Scientist: The target is a C-terminal processing peptidase from flowering plants: MGLLTLLVLDRGDELLSVNGIDIRGKSAFDVSSMLQGPKETFVTIKVKHDSCGPVESMKVQRQMAARTPIFYRLEKRDNENSSVGYIHIKEFNAVAKKDLVSALKRLQNSGASYFVLDLRDNLGGLVQAGIEIAKLFLNKGDTVIYTTGRDRQVQNTIVADSGPLVTTPVMVLVNNRTASASEIVASALHDNCKAVLVGERTFGKGLIQSVFELHDGSGIVVTVGKYVTPNHKDINGDGIEPDYRRLPDLNEARDYLSRCQSKKLS

The starting nanobody is: EVQLVESGGGLVQAGGSLRLFCAASGFTFSNTYTAWLRQAPGKRREWVALISPKGRTYYADSVKDRFTISRDNAKNTVSLQMNSLKPEDTAIYFCARVDESQNVLWGQGTQVTVSS

This is the structural model for those sequences.
Amino acid sequence: MGLLTLLVLDRGDELLSVNGIDIRGKSAFDVSSMLQGPKETFVTIKVKHDSCGPVESMKVQRQMAARTPIFYRLEKRDNENSSVGYIHIKEFNAVAKKDLVSALKRLQNSGASYFVLDLRDNLGGLVQAGIEIAKLFLNKGDTVIYTTGRDRQVQNTIVADSGPLVTTPVMVLVNNRTASASEIVASALHDNCKAVLVGERTFGKGLIQSVFELHDGSGIVVTVGKYVTPNHKDINGDGIEPDYRRLPDLNEARDYLSRCQSKKLS
Amino acid sequence: EVQLVESGGGLVQAGGSLRLFCAASGFTFSNTYTAWLRQAPGKRREWVALISPKGRTYYADSVKDRFTISRDNAKNTVSLQMNSLKPEDTAIYFCARVDESQNVLWGQGTQVTVSS
Repeated sequence: MGLLTLLVLDRGDELLSVNGIDIRGKSAFDVSSMLQGPKETFVTIKVKHDSCGPVESMKVQRQMAARTPIFYRLEKRDNENSSVGYIHIKEFNAVAKKDLVSALKRLQNSGASYFVLDLRDNLGGLVQAGIEIAKLFLNKGDTVIYTTGRDRQVQNTIVADSGPLVTTPVMVLVNNRTASASEIVASALHDNCKAVLVGERTFGKGLIQSVFELHDGSGIVVTVGKYVTPNHKDINGDGIEPDYRRLPDLNEARDYLSRCQSKKLS
Repeated sequence: EVQLVESGGGLVQAGGSLRLFCAASGFTFSNTYTAWLRQAPGKRREWVALISPKGRTYYADSVKDRFTISRDNAKNTVSLQMNSLKPEDTAIYFCARVDESQNVLWGQGTQVTVSS
């Protein structure tokens, strides 16, 4: 249930105290609140390993349990004789890729012939999760994103290193709150002719920022570079303009993507 | 096994017409997107036209209203009717099959030369 149960406790273990406080008689909510705290801080627990085991005291570093950010359903659109896999990603956290892969496979097995990937109101999260998720839709060798340093002389290219899980059309929903890792996913799929973008212009958060720890335990945020789309456009400041304001039908999306693909043969 | 073969190229005077053909073996055009592209000497390859499985057609601005892409399902061919030809239309013309996985099947190309 709580973060510590996932990370350090085995089946059959019993939690006895948290930071020296006996938890007998406390609710699951109270115990969860006692275990929660700032990331990378420590909590001391006492655990009994099985019914016959000794009581053990251990100092455990907090890692917040990630809730699934993935909601999905199979839909049938009135004007089409096909089923669509609708997927909403709320944020890019540590479990986002794993849960998305499960959702895609279930939707494919249930008959989804194409996907709507909803990134509206997704402010981003872990950039690596966005990169790995984009790769699920890209051919081996497709560019996910370029990075440039502060001096604009250094450019790193991130490419898909395996084949895609999804080869059918994708429609990505975006709005002005779609940001950061969400913009990496949107631009990677769009610029590689894998998805049409639908909705409103995205937020435009394309800076690469690092946190450097100081001697007193505080941190500073330093901009160390920026993201550039596969089509060599800056994300930061401008965002990404969608292709459509409203969802096109499947045939229109297929035609758009095929024109995109055929023009890239130039 | 699976291939595209272009034909119908040749020498024509400016203002004239040619019809190019793209024949498929190992698959049917009726279920695919088919494009024509061209490459003039010393220039980048240029997208020309596309036809969808449902028969919708799309053209580059440079050839719109002069060129017509069409499909004959009975003969399993795609064709490009080129009218009002200009010297700048001189190129090797290729047909290509484009699918959703971005695997591209190319023909060998056919030369079109437009003299003044």

How does it sit?

Colleague: Mainly along the target's C-terminal helix. The binder's Y33, R56 and Y58 gather around target D255, framework residues L37 and W106 rest against target L265, and CDR3 reaches target loops at N139, P169 and K194. Numbering is sequential along each chain, not by antibody convention, and every residue mentioned from 139 upward is the target's. All structures and effects on binding are computed predictions, not measurements.

Scientist: What do the mutations F29L and Q102G do?

Colleague: This variant is predicted to bind more tightly. Position 29 in CDR1 has no lasting target contact before or after. In CDR3, glycine gives up glutamine's hydrogen bond to the N192 backbone and its packing against K194, and only grazes Q261. However, neighbouring S101 gains a backbone hydrogen bond to K194. Glycine's flexibility may let the loop settle better, though neither mutation is tested alone. Both enter the parent sequence.

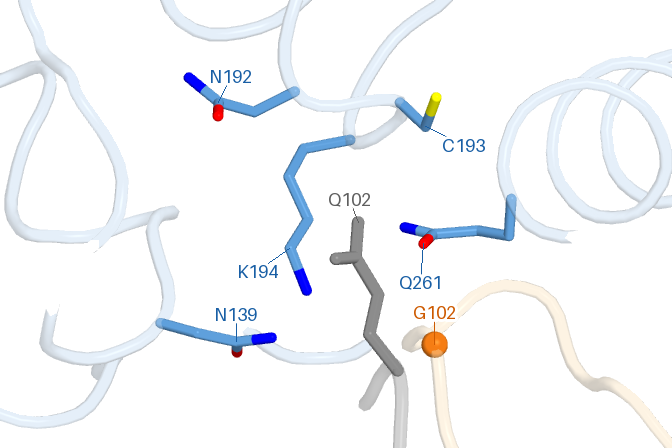
Q102G near target N139, N192, K194 and Q261, with the old side chain gray, the new one orange and target residues blue. These views use one predicted model apiece and draw its polar contacts as dashes; only those that persist from model to model count as bonds in the text.

Scientist: What about Y33L, A35I and E100R?

Colleague: They are predicted to destabilize the complex severely, so the parent sequence stays. In CDR1, Y33 hydrogen-bonds to D255 and lies against the helix, while A35 skims S262. In CDR3, E100 forms a salt bridge with R254. The variant has no reliable pose, so I can only infer that losing the tyrosine hydroxyl or bringing a positive charge toward R254 is costly.

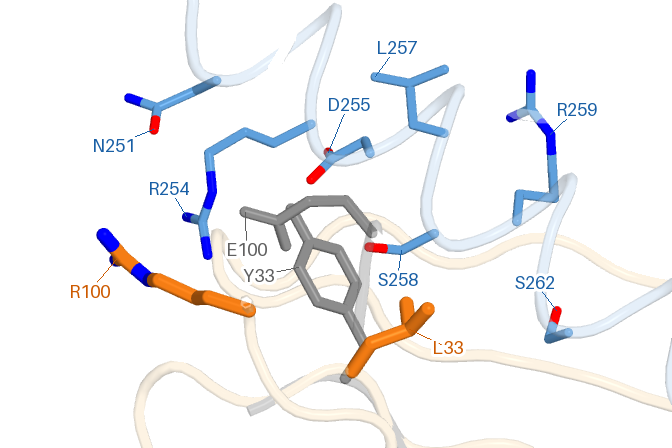
Y33L and E100R laid onto the parent pose, near target R254, D255 and S258.

Scientist: And L50D with K54T, in CDR2?

Colleague: Much weaker binding is predicted. L50 rests against S258 and R259, whereas K54 only brushes N251. The new side chains cannot be placed with confidence, but aspartate may pay for shedding water in a spot that suits leucine.

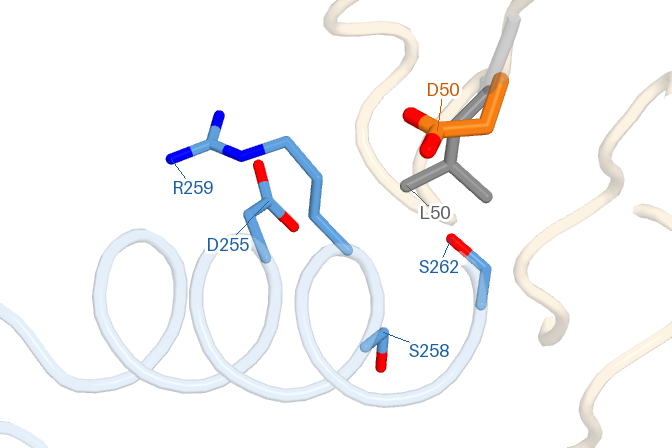
L50D laid onto the parent pose, near target S258 and R259.

Scientist: How do L50S, S52N and S101T fare?

Colleague: They are predicted to be very harmful, with no dependable pose. Serine is probably too small to replace L50's packing. But the variant also changes S52, at the edge of D255, and S101, which hydrogen-bonds to N139, T167 and K194, so the cause remains open.

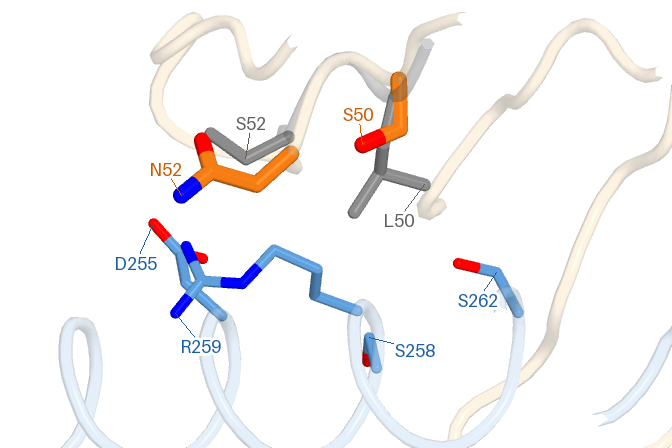
L50S and S52N laid onto the parent pose, near target D255, S258 and R259.

Scientist: What happens with K54R and R56D?

Colleague: The pair is predicted to be harmless, leaving binding about the same, and is not carried forward. Replacing R56 removes a salt bridge to D255 and a hydrogen bond to the N251 backbone, and puts a negative charge beside D255. Binder Y58 also stops packing there. Meanwhile R54 lies against N251 and forms its own salt bridge with D255, suggesting that a neighbouring CDR2 position can supply the compensating charge.

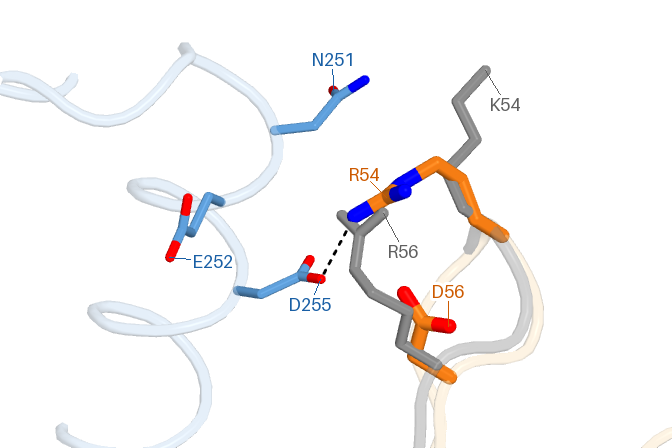
R56D and K54R near target N251, E252 and D255.

Scientist: And L50T, S52H and V98L?

Colleague: This variant is predicted to bind far more weakly. V98 in CDR3 normally nestles against Q261 and S262. Leucine there, or histidine at 52, might crowd the helix, while threonine offers less nonpolar surface than L50. Without a trustworthy pose, these remain guesses.

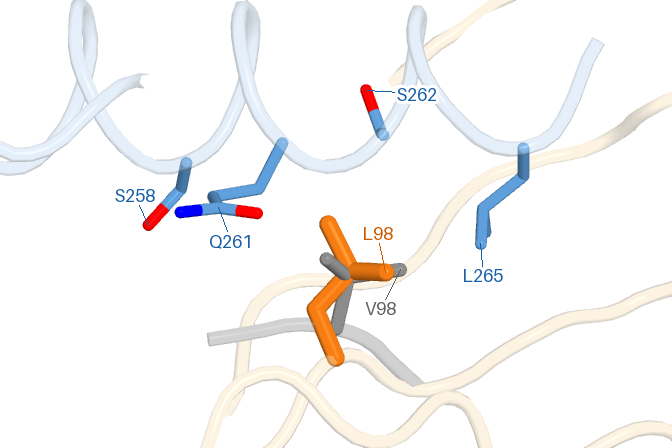
V98L laid onto the parent pose, near target Q261, S262 and L265.

Scientist: What of R56Y, Y58I and V104T?

Colleague: Strong destabilization is predicted, and the new contacts are uncertain. The mutations remove both R56's charge and Y58's hydroxyl, which engage D255, this time without a replacement arginine. Threonine also brings polarity to where V104 in CDR3 meets the hydrophobic L265. Either change could matter.

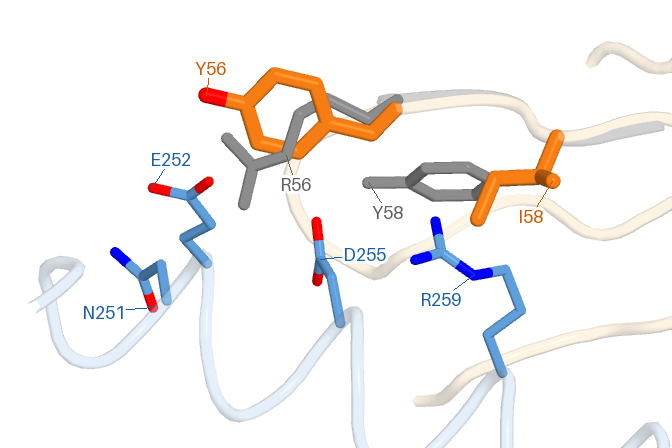
Y58I and R56Y laid onto the parent pose, near target E252, D255 and R259.

Scientist: How about Y33N, V98F and E100F?

Colleague: The variant is predicted to bind more weakly. F98 extends valine's packing to S258 and L265, and F100 trades the R254 salt bridge for broader packing. However, N33 keeps only a hydrogen bond to S258 in place of tyrosine's hold around D255, and S101 loses its backbone bonds to N139 and K194. The added surface apparently fails to repay those polar losses.

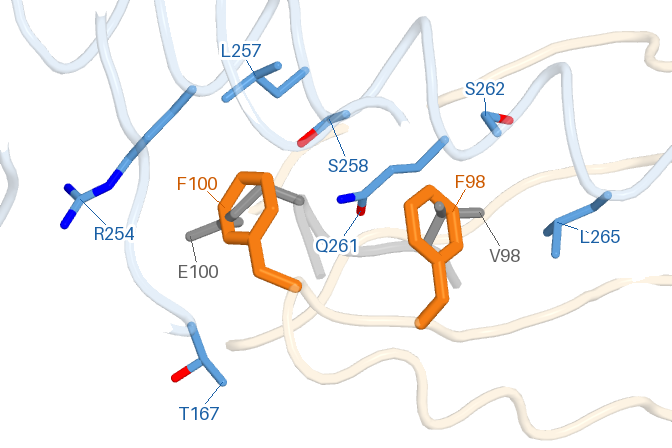
E100F and V98F near target R254, L257, Q261 and L265.

Scientist: What do A96R and D99Q do?

Colleague: They are predicted to be highly harmful. These CDR3 residues make only glancing contact, A96 with L265 and D99 with S258 and Q261, so lost contacts hardly explain it. No clear pose emerges, and arginine may simply lack room.

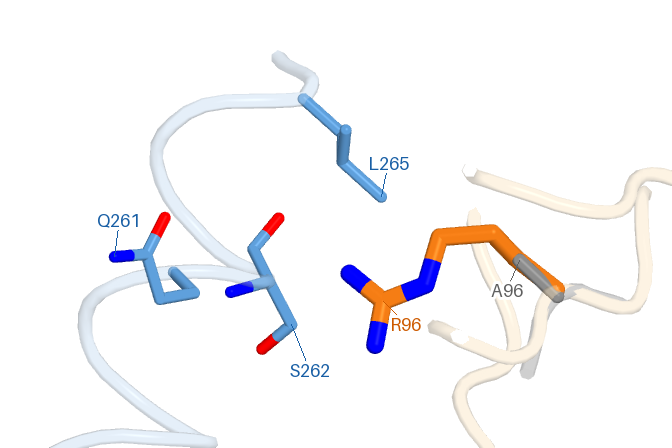
A96R laid onto the parent pose, near target Q261, S262 and L265.

Scientist: And Y58W, E100L and S101R?

Colleague: Together they are predicted to stabilize the complex, and all join the parent sequence. W58 loses tyrosine's hydrogen bond but still covers D255 and R259. L100 gives up the R254 salt bridge and a backbone bond to Q261, fitting against P169, R254 and L257, a patch whose nonpolar surfaces plausibly suit leucine. R101 retains the backbone bonds to N139 and K194, and leans on T167 instead of hydrogen-bonding to it. Binder R56 also gains a salt bridge with E252. No single mutation can take the credit.

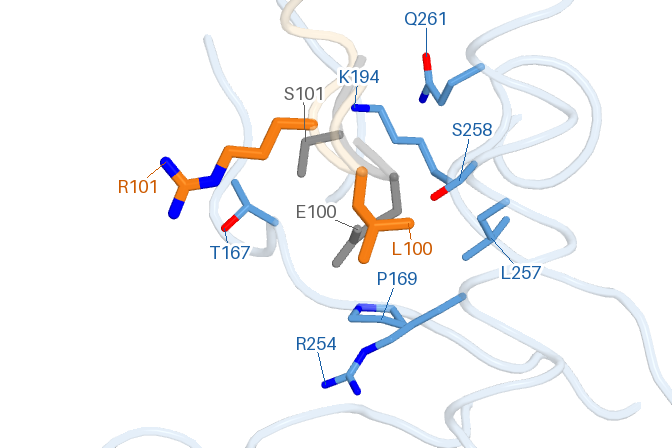
E100L and S101R near target T167, P169, K194, R254 and L257.

Scientist: From there, what about R101M and V104I?

Colleague: Binding is predicted to be much weaker, with no credible pose. The old contacts don't readily explain this: methionine could keep R101's backbone bonds, and isoleucine is hydrophobic like valine. The lost charge or extra bulk against L265 might be responsible.

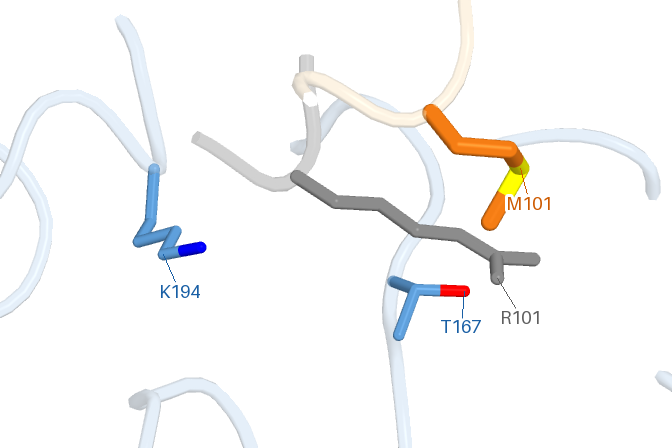
R101M laid onto the parent pose, near target T167 and K194.

Scientist: How do Y33A, S52A and V98G turn out?

Colleague: They are predicted to destabilize the complex greatly. All shorten side chains facing the helix. The resulting arrangement is unresolved, but alanine cannot reproduce Y33's hydrogen bonds to D255, and glycine probably leaves a gap at Q261 and S262.

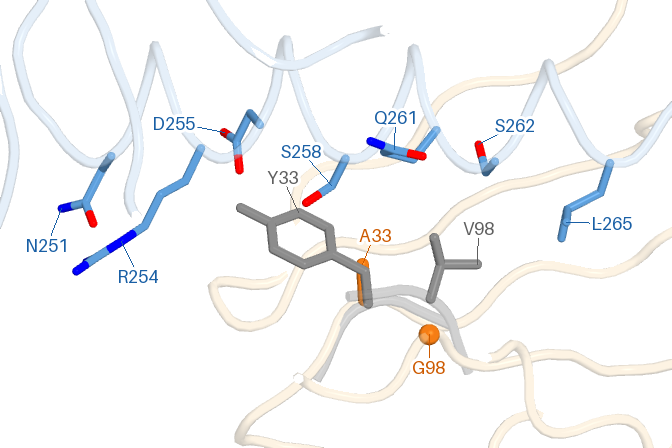
Y33A and V98G laid onto the parent pose, near target D255, S258, Q261 and S262.

Scientist: And V98A, L100T and G102H?

Colleague: These are predicted to be harmful. A98 keeps S262 but loses Q261, T100 retains only L257, and H102 finds no steady partner where glycine grazed Q261. Though unchanged, R101 loses its hold on N139, T167 and K194, which suggests that its neighbours help position the loop.

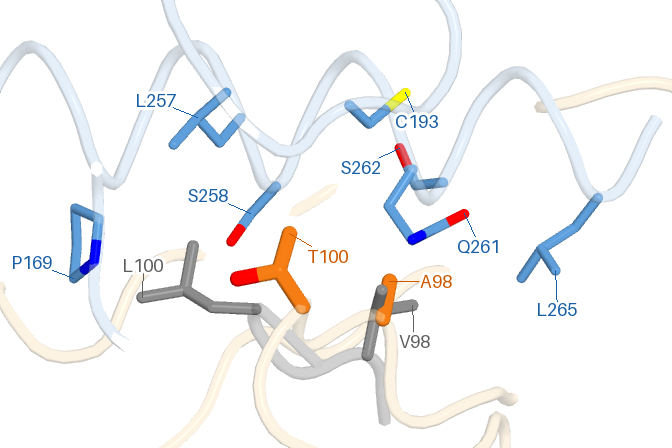
L100T and V98A near target P169, L257, Q261 and S262.

Scientist: What about V98A with D99N and G102F?

Colleague: This variant is predicted to bind far more weakly, and its placement is uncertain. D99 and G102 only skim Q261, but may shape CDR3. Changing them while trimming V98's packing could unseat the loop.

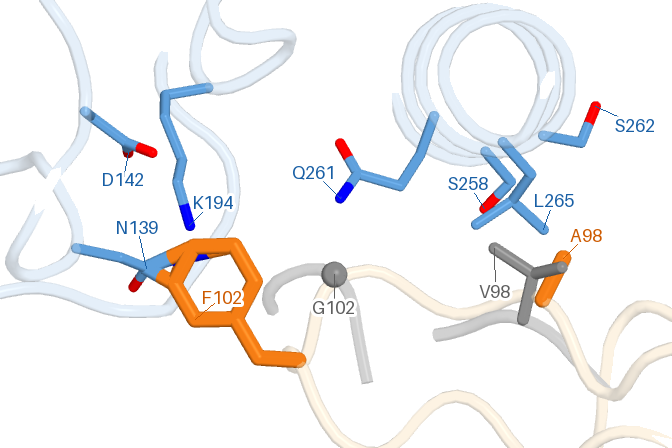
V98A and G102F near target N139, K194, Q261 and S262.

Scientist: Which design is best overall?

Colleague: The one carrying F29L, Y58W, E100L, S101R and Q102G. It has a confidently modelled interface and is predicted to bind far more tightly than the start: EVQLVESGGGLVQAGGSLRLFCAASGFTLSNTYTAWLRQAPGKRREWVALISPKGRTWYADSVKDRFTISRDNAKNTVSLQMNSLKPEDTAIYFCARVDLRGNVLWGQGTQVTVSS

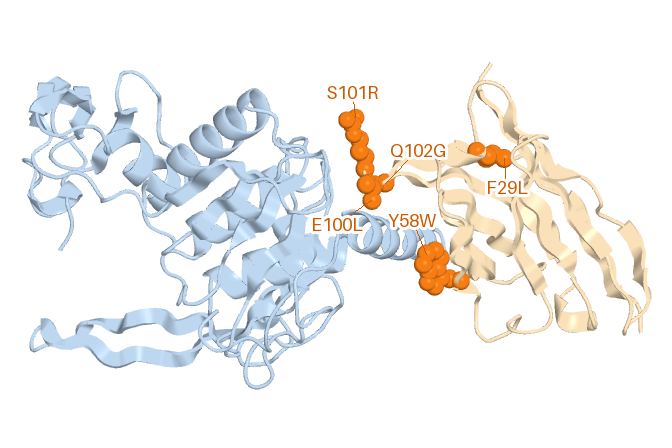
The final complex, with the target pale blue, the binder pale orange and side chains that differ from the start as orange spheres.

Scientist: So what does this target want from a binder?

Colleague: The predictions favor hydrogen-bond donors and positive charge around target D255 and E252, supplied by Y33 and R56, with an aromatic at 58. They favor fitted hydrophobic side chains along the helix: L50 against R259, V98 against Q261 and S262, and L37, V104 and W106 around L265. Framework R45 and W47 hydrogen-bond to the target's C-terminal end, though neither is varied. In CDR3, the favored combination is leucine at 100, arginine at 101 and glycine at 102, with the backbone of 101 bonded to N139 and K194.

They disfavor variants that replace Y33, make 50 polar, resize V98, alter V104, enlarge 96 or strip D255 of partners without compensation. Because these mutations come in groups, each warning is an inference from combinations.